Tuning a minibinder against a hemerythrin domain

The surface this binder covers is mostly helical, with hydrophobic side chains set among glutamates, a lysine and an arginine, and a short loop at one edge. It belongs to a hemerythrin domain-containing protein from a Planctomycetota bacterium. All structures and binding changes here are computed, with nothing measured in the lab.

Target sequence: MEVLDIDGLDYDDMLQQLSCLEPGHSIELVGTRAIVGLLKRLLQDQPLRYELSTIRRRPDEWRVKVIVFGEEEPRSVTSYLGRDHDRLDDLLQQAVKLAAHGEWAETQSLIADFRDGLFWHIEIEERLLFPEFELLSGSSAGGPTEAMRSEHDTIKECVNGLVEAAGAEDHDELARHHADLLGVLVEHNMKEESILYPETDRALNGSARNLLVERMMLGV

Starting binder, 68 residues: SRRLSDREIDEELERLEIMLRRLEREGEGNDRQIDLLRRFIEIVEDRREEITERIYEFFMMVFRWVRR

Co-folded model of the target and the binder:
Amino acid sequence: MEVLDIDGLDYDDMLQQLSCLEPGHSIELVGTRAIVGLLKRLLQDQPLRYELSTIRRRPDEWRVKVIVFGEEEPRSVTSYLGRDHDRLDDLLQQAVKLAAHGEWAETQSLIADFRDGLFWHIEIEERLLFPEFELLSGSSAGGPTEAMRSEHDTIKECVNGLVEAAGAEDHDELARHHADLLGVLVEHNMKEESILYPETDRALNGSARNLLVERMMLGV
Amino acid sequence: SRRLSDREIDEELERLEIMLRRLEREGEGNDRQIDLLRRFIEIVEDRREEITERIYEFFMMVFRWVRR
């Protein structure tokens, strides 16, 4: 994966580097707090030309994957959040594989990245997606989003168990928490990808849908 | 939780198809439910081994809440 450190670059320099990418290719931008302002401006100045995915967001390292489109691409909740599910699933699978080989330092690092990424994914859903779906469907009490929020609580508990097991270098506990997590996460993600995300996409007009996904990209 | 058996999937697909045809005949005001039902039928046909009771129940919850 090509990486561009944007500390010390201004917006025009960053844009010049991005303009050299072939359509469909991606680059990771790395920096500190300045990356947010540059990303906001990028999306404002060239709407629908870029997709942004948060890879890592820590106090001293902000890492964002940028995909460049050859033409303006209408946004989709299904493709955006579904692609993040795929990335997180791959992270988890790699971490479990490393643990099976006794590579505990790398296991701990990947599990931490998985937790941070999944918890951010959940925060975006609960703060931005679920309220939008609730407005479109007219109520949250006893409905689909209440069920999904409850499942998020269970998922977080399982992930915290994974972190603890990795820290203890405990094969049996890691396998147990992994199995417990998959027992809820696979169904949960399938409900989102097959039902909740597409229904949100269908219910919003194109402008509203583009805006919702851009807010997810920026975390606002 | 519990995956639906192949027989249960076949039975549910038949019920979903009957529901779809009824909504299509009624027509007016059902477009969102028709679209949702068509999509879910495709998903059940394509991903049979992943359909559980909870997934089906979640679909029905969303289906009942989508009116237009």
């Amino acid at each position: 994966m090509e990486v561009l450190d944007i500390d010390g670059l201004d917006y025009d320099d960053m844009l010049q580097q991005l303009s050299c990418l072939e359509p469909g290719h991606s680059i990771e931008l790395v920096g500190t707090r300045a990356i947010v302002g540059l990303l906001k401006r990028l999306l404002q100045d060239q709407p629908l030309r870029y997709e942004l995915s948060t890879i890592r967001r820590r106090p001293d390292e902000w890492r964002v994957k940028v995909i460049v489109f050859g033409e303006e691409e209408p946004r989709s909740v299904t493709s955006y959040l579904g692609r993040d599910h795929d990335r997180l699933d791959d992270l988890l699978q790699q971490a479990v594989k490393l643990a099976a080989h006794g590579e505990w330092a790398e296991t701990q690092s990947l599990i931490a990245d998985f937790r941070d990424g999944l918890f951010w994914h959940i925060e975006i859903e609960e703060r931005l997606l679920f309220p939008e779906f609730e407005l479109l469907s007219g109520s949250s009490a006893g409905g689909p989003t209440e069920a999904m929020r409850s499942e998020h609580d269970t998922i977080k508990e399982c992930v915290n168990g994974l972190v603890e097991a990795a820290g203890a270098e405990d094969h049996d506990e890691l396998a147990r928490h992994h199995a417990d997590l998959l027992g809820v996460l696979v169904e949960h993600n399938m409900k989102e990808e097959s039902i909740l995300y597409p229904e949100t996409d269908r219910a919003l007009n194109g402008s509203a849908r583009n805006l919702l996904v851009e807010r997810m990209m920026l975390g606002v | 939780s519990r995956r639906l058996s192949d027989r249960e999937i076949d039975e549910e697909l038949e019920r979903l198809e009957i529901m779809l045809r009824r909504l299509e005949r009624e027509g007016e005001g059902n477009d969102r439910q028709i679209d949702l039902l068509r999509r879910f039928i495709e998903i059940v046909e394509d991903r049979r081994e992943e359909i559980t009771e909870r997934i089906y129940e979640f679909f029905m919850m969303v289906f009942r809440w989508v009116r237009r």

The binder faces the target with its second and third helices and the loop between them. Residues numbered up to 68 are the binder's, and all higher numbers are the target's. Each step mutates the best design so far, called the parent, and is compared with it.

1. Problem: Arg32, in the binder's second helix, only grazes the target's Arg202 and Ala203. If R32F were the only difference from the parent, would predicted binding remain the same? Solution: Yes, roughly, and the parent stays. Phe32 rests against Leu136 and Arg202. A ring seems a more natural neighbour for these than another positive charge, but the new contacts bring no clear gain.

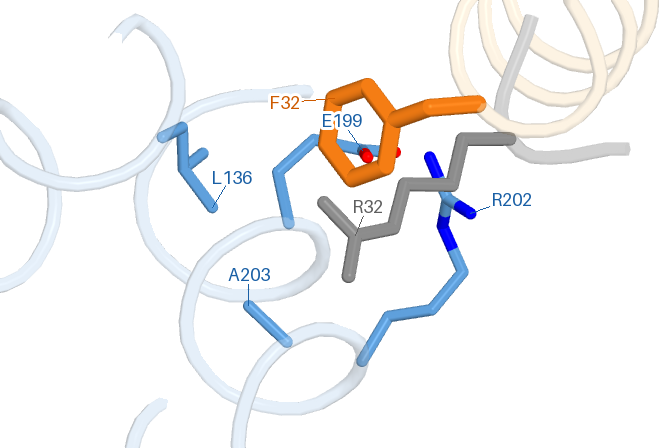
R32F near the target's Leu136, Glu199, Arg202 and Ala203, with the old side chain gray, the new one orange and target residues blue. Throughout, dashed lines are the polar contacts of just the one model drawn; the text goes by what most predictions agree on, which may be fewer bonds.

2. Problem: The binder's loop residue Glu50 touches the target's Met190, while Ile55 in the third helix lies against Glu187 and Met190. What happens to predicted affinity when E50D and I55E are introduced? Solution: It falls, and both are dropped. Asp50 makes no steady contact, Glu55 puts a negative charge beside Glu187, and the binder's Arg39 loses its salt bridge to Glu199. Charge repulsion and the uncovering of Met190 could both contribute.

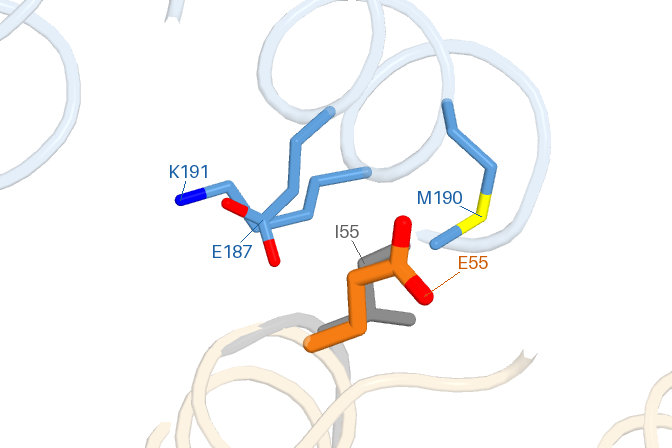
I55E beside the target's Glu187, Met190 and Lys191.

3. Problem: Arg32 skims the target's Arg202 and Ala203, and Arg54 in the third helix hardly reaches Glu187 and Lys191. Does R32F with R54D make a better binder in the prediction? Solution: Yes, and this becomes the parent. Phe32 leans on Arg202, while Asp54 forms a salt bridge with Lys191, despite nearby Glu151 and Glu187. Since R32F alone changed little, the new charge pair probably supplies the gain, perhaps with help from Phe32.

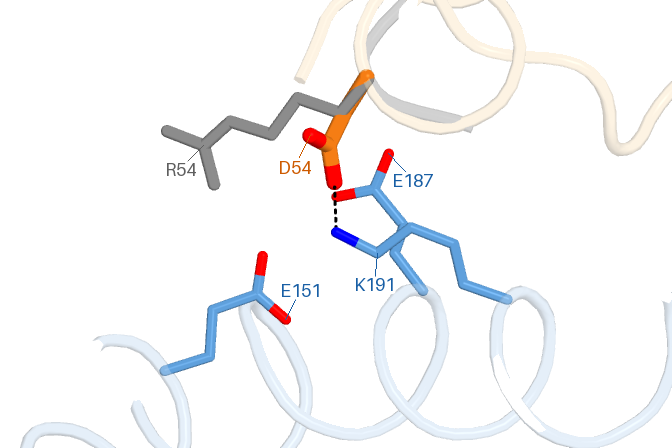
R54D among the target's Glu151, Glu187 and Lys191.

4. Problem: Trp65, late in the third helix, spreads over the target's Ser137, Ser139, Ser140, Ala141, Gly143 and Pro144. Predict the direction in which W65A shifts affinity. Solution: Upward; affinity likely rises, and W65A is kept. Ala65 merely brushes Ser137, but the binder's Phe58 now reaches Leu196 and Val66 meets Glu199. Removing the bulky ring from the target's loop may let the helix settle more closely, so a residue with many contacts can still be a hindrance.

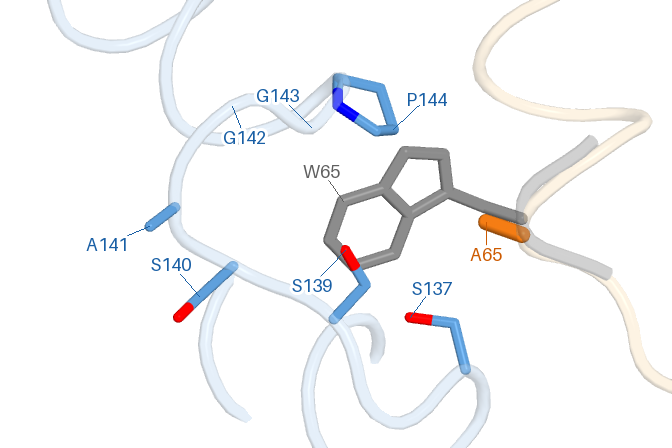
W65A beside the target's Ser137 and the stretch from Ser139 to Pro144.

5. Problem: The binder's loop residue Arg47 touches the target's Met190, and Phe58 in the third helix sits among Pro144, Met148, Lys191, Ile195 and Leu196. With R47Y and F58L, would predicted binding remain the same? Solution: No, it would drop sharply, so the parent stands. Tyr47 still touches Met190, but Leu58 falls short of Leu196. The Asp54 salt bridge also goes, as does Ser1's backbone hydrogen bond to Glu187. Leucine may underfill this pocket, though Tyr47 could share the blame.

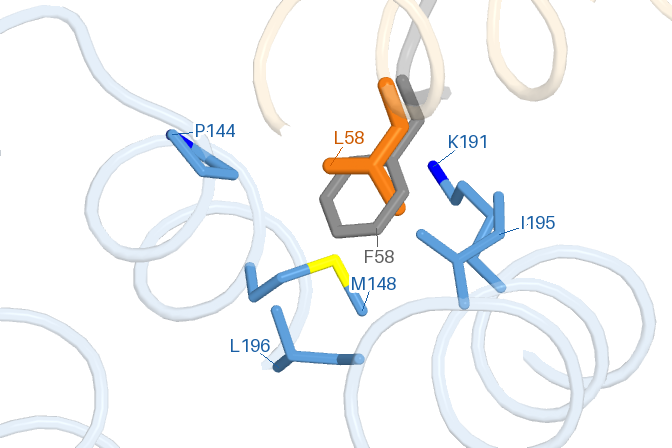
F58L amid the target's Pro144, Met148, Lys191, Ile195 and Leu196.

6. Problem: In the third helix, Phe59 has only slight contact with the target's Ile195, and Val66 touches Glu199. What happens to predicted affinity with F59M and V66F? Solution: It rises, and both join the parent. Met59 settles against Ile195, while Phe66 reaches Phe133, Leu136, Ser137 and Ala203. The binder's Phe32, Met61 and Val62 also pick up Ala203, Ala147 and Phe133, respectively. An aromatic ring on this largely hydrophobic patch is a plausible explanation, but flexible Met59 may matter too.

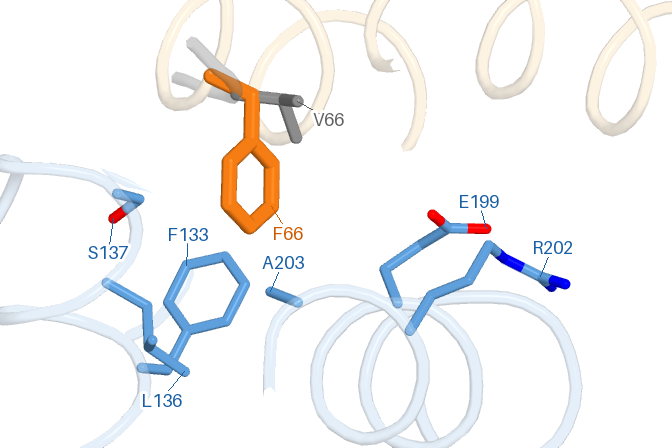
V66F with the target's Phe133, Leu136, Ser137, Glu199, Arg202 and Ala203.

7. Problem: Glu28, in a binder loop, has no steady target contact. Arg39 in the second helix forms a salt bridge with the target's Glu199 and lies against Arg202. Do E28G and R39N improve predicted binding? Solution: No, it's little different, and neither is kept. Gly28 stays clear of the target, and Asn39 hydrogen-bonds to Glu199. Losing the salt bridge may be offset by removing a positive charge from beside Arg202.

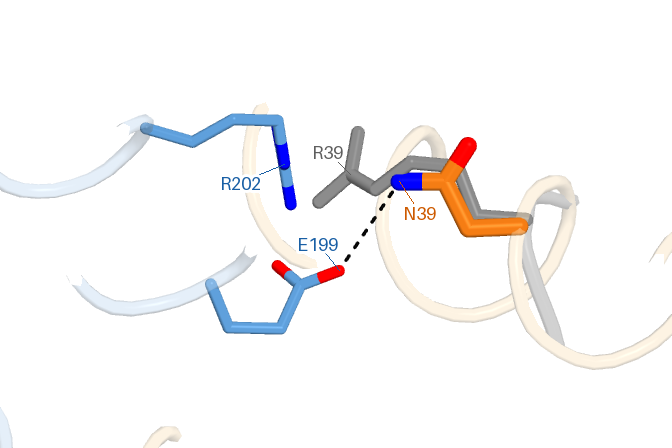
R39N near the target's Glu199 and Arg202.

8. Problem: Arg39 pairs with the target's Glu199, and Ile43, one turn along, rests on Ser194. Predict the direction in which R39N and I43V shift affinity. Solution: Neither direction; affinity is likely about unchanged, and the parent remains. Asn39 hydrogen-bonds to Glu199 and the backbone of Ser194, which Val43 still touches. The shorter side chains apparently preserve enough of these contacts.

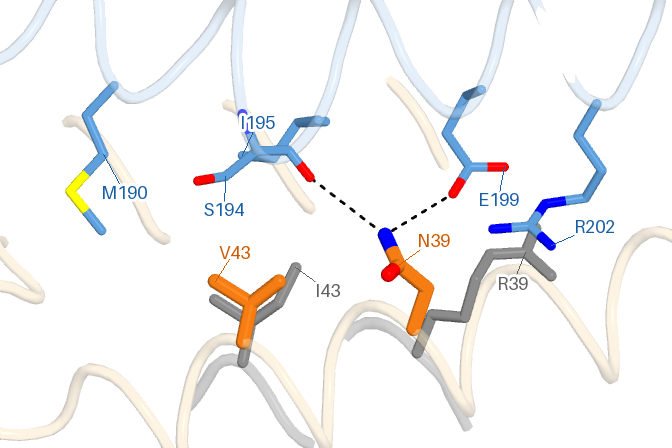
R39N and I43V facing the target's Met190, Ser194, Ile195, Glu199 and Arg202.

9. Problem: Glu12, in the first helix, has no lasting contact with the target, while Ile43 meets its Ser194. With E12R and I43V, would predicted binding remain the same? Solution: Yes, approximately, so neither is adopted. Arg12 finds no partner, Val43 only grazes Ser194, and Asp54 sits less snugly against Lys191. A close fit at Ser194 seems to count for little.

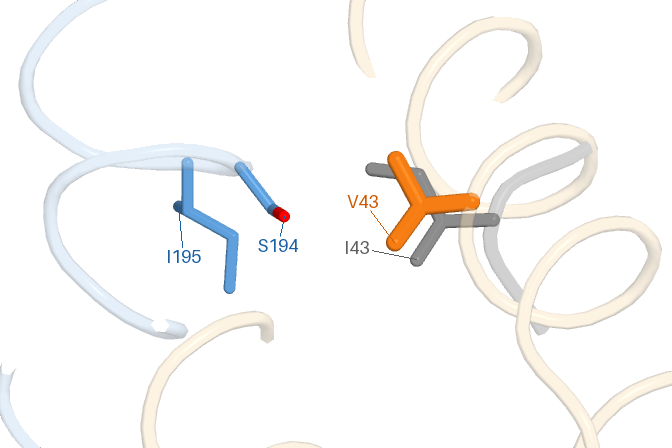
I43V beside the target's Ser194 and Ile195.

10. Problem: Glu53, early in the third helix, makes no steady target contact. What happens to predicted affinity when E53Q is introduced? Solution: It holds about steady, and the parent is unchanged. Gln53 also stays off the target, which probably explains why removing the charge does so little.

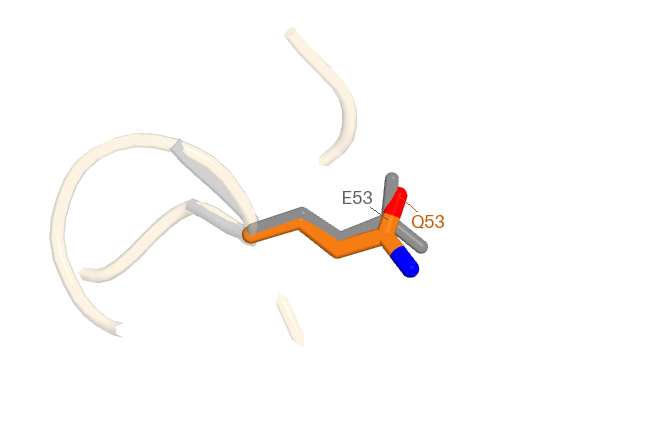
E53Q, with no target residue close enough to draw.

11. Problem: Phe58 occupies the target's pocket between Pro144, Met148, Lys191, Ile195 and Leu196, and Ala65 now touches Pro144. Do F58R and A65R make a better binder in the prediction? Solution: No, a far worse one, and both are discarded. The variant has no reliably predicted binding position, so its contacts are unknown. Burying a charge in a mostly hydrophobic pocket could be costly, as could restoring bulk at position 65.

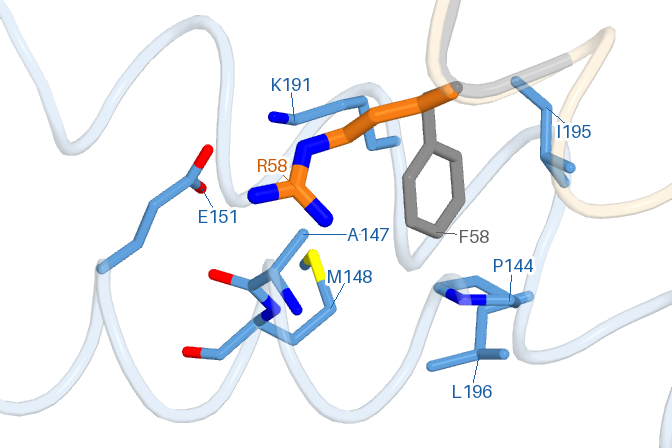
F58R, with the variant laid onto the earlier design's pose, among target residues including Pro144, Met148, Lys191, Ile195 and Leu196.

12. Problem: Leu36, in the second helix, lies against the target's Glu199. Predict the direction in which L36I shifts affinity. Solution: Neither direction; affinity likely stays about level, and Leu36 remains. Ile36 hardly reaches Glu199 and Phe32 loses Arg202, but the binder's Phe40 and Val62 gain Glu199, and Ala65 gains Phe133. These small rearrangements may cancel out.

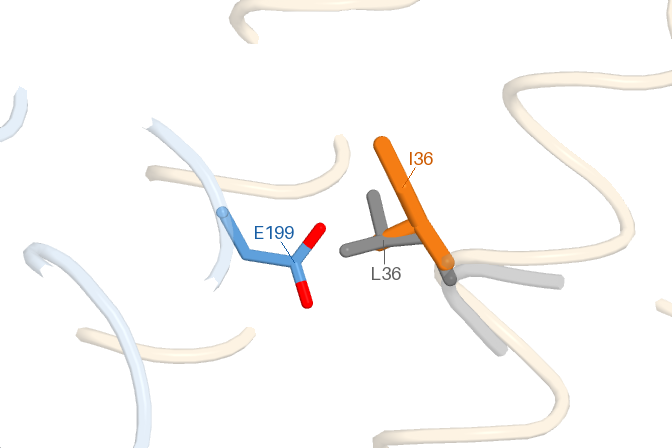
L36I next to the target's Glu199.

13. Problem: Glu17 in the first helix has no steady target contact, while Arg39 lies by the target's Glu199 and Arg202. With E17R and R39H, would predicted binding remain the same? Solution: Yes, more or less, and the parent stays. Arg17 remains uninvolved, while His39 touches Pro198 and hydrogen-bonds to Glu199. Again, a polar contact seems an adequate substitute for the salt bridge.

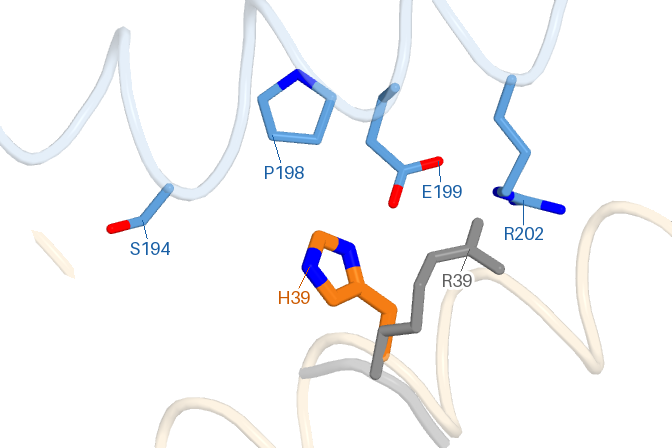
R39H among the target's Ser194, Pro198, Glu199 and Arg202.

14. Problem: Phe32 covers the target's Arg202 and Ala203, and Phe58 fills the pocket running from Pro144 and Met148 to Leu196. What happens to predicted affinity with F32Y and F58Q? Solution: It falls steeply, and neither is kept. Tyr32 retains Arg202 and hydrogen-bonds to Glu199, but Gln58 touches only Lys191 and Ile195. Met61 loses Ala147, and Ala65 loses Pro144. A polar amide replacing the pocket's ring is the likelier cause, though it is not tested alone.

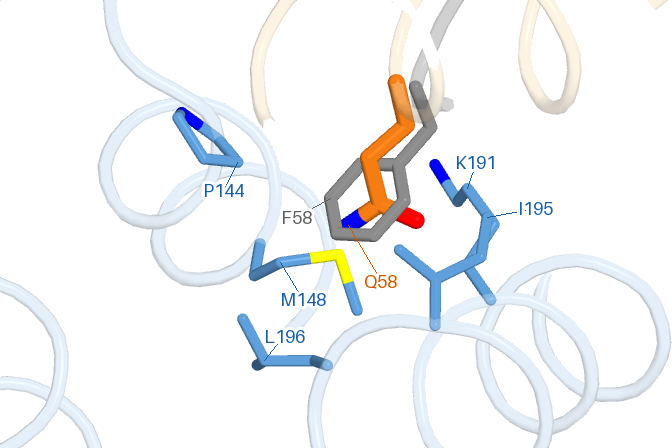
F58Q amid the target's Pro144, Met148, Lys191, Ile195 and Leu196.

15. Problem: Arg25, in the first helix, makes no consistent contact with the target. Does R25E improve predicted binding? Solution: No, it's much the same, and Arg25 stays. Glu25 has no target partner either, so the reversed charge is probably too remote to matter.

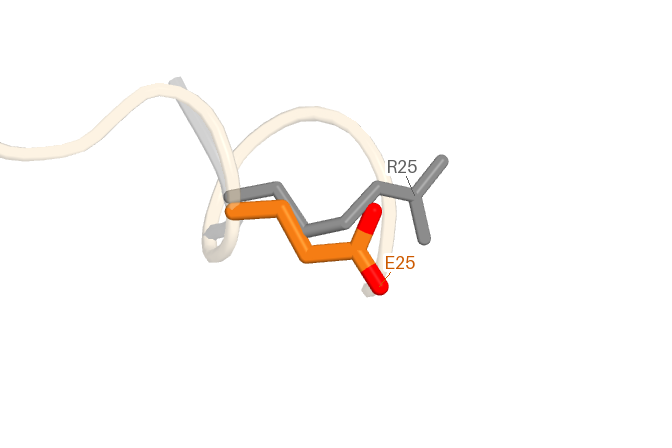
R25E, with no target residue near enough to show.

16. Problem: Arg39 sits between an opposite charge, the target's Glu199, and a like charge, Arg202. Predict the direction in which R39N alone shifts affinity. Solution: Neither direction; affinity is likely about the same, and the parent holds. Asn39 hydrogen-bonds to Glu199, and Phe32 gains a backbone hydrogen bond with Arg202. With no companion mutation, this is the clearest sign that the salt bridge is replaceable.

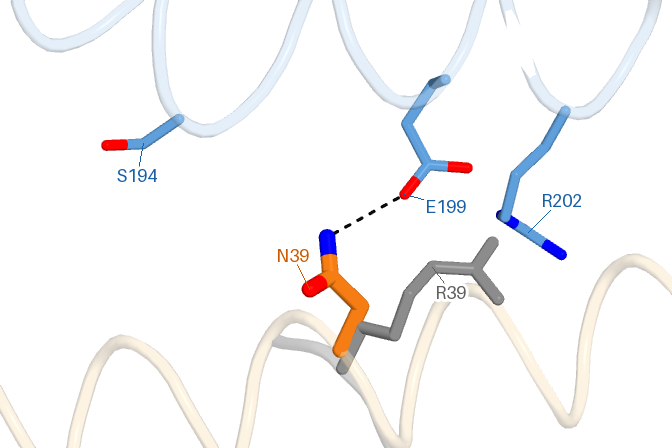
R39N near the target's Ser194, Glu199 and Arg202.

17. Problem: Phe58 sits in its pocket, and Val62, one turn along, touches the target's Phe133, Pro144 and Ile195. With F58A and V62A, would predicted binding remain the same? Solution: No, it would decrease greatly, and both are rejected. Ala58 keeps only Lys191, and Ala62 just skims Pro144 and Ile195. Met61 trades Ala147 for Gly143, while Ala65 loses Pro144 and Phe66 loses Ala203. Shortening both side chains probably hollows out the hydrophobic centre of the interface.

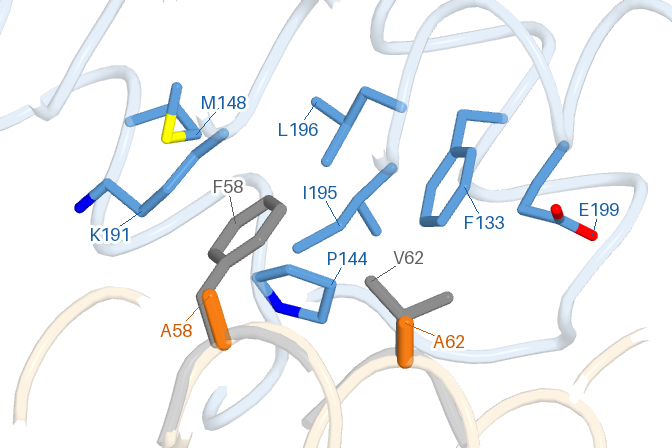
F58A and V62A facing the target's Phe133, Pro144, Met148, Lys191, Ile195, Leu196 and Glu199.

The best design is the parent made in step 6, carrying R32F, R54D, F59M, W65A and V66F. It is predicted to bind far better than the starting design, with a confidently modelled interface.

Final binder: SRRLSDREIDEELERLEIMLRRLEREGEGNDFQIDLLRRFIEIVEDRREEITEDIYEFMMMVFRAFRR

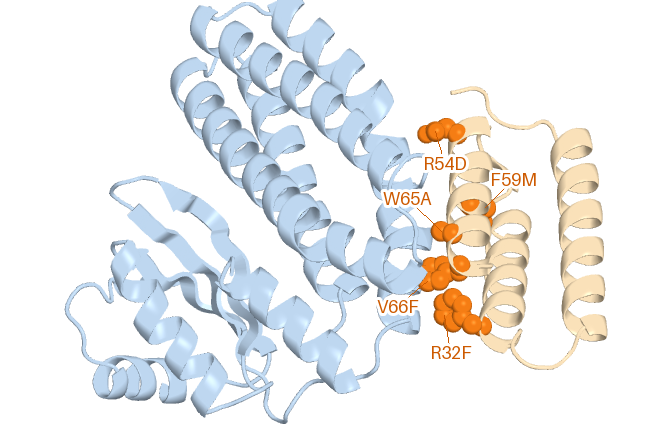
The whole final complex, with the target pale blue, the binder pale orange and side chains that differ from the start as orange spheres.

The predictions favor a binder whose third helix lays hydrophobic side chains across the target's Phe133, Pro144, Met148, Ile195 and Leu196. Phe58 appears central: every variant replacing it fares far worse, though each carries a second mutation. Val62 sits beside it, and Met59 and Phe66, favored as a pair, extend the coverage from Ile195 to Leu136 and Ala203. At position 65, by the target's loop, small alanine is preferred to tryptophan.

Around that centre, the predictions favor Asp54 opposite the target's Lys191, introduced alongside Phe32 near Arg202. Position 39 accepts arginine, asparagine or histidine as a partner for Glu199, positions 36 and 43 tolerate similar aliphatic residues, and the mutations tried away from the interface offer little. The changes to avoid, judging from the paired mutations, are a smaller, polar or charged residue at position 58, shrinking 58 and 62 together, and an acid at 55 that crowds Glu187 and leaves Met190 less covered.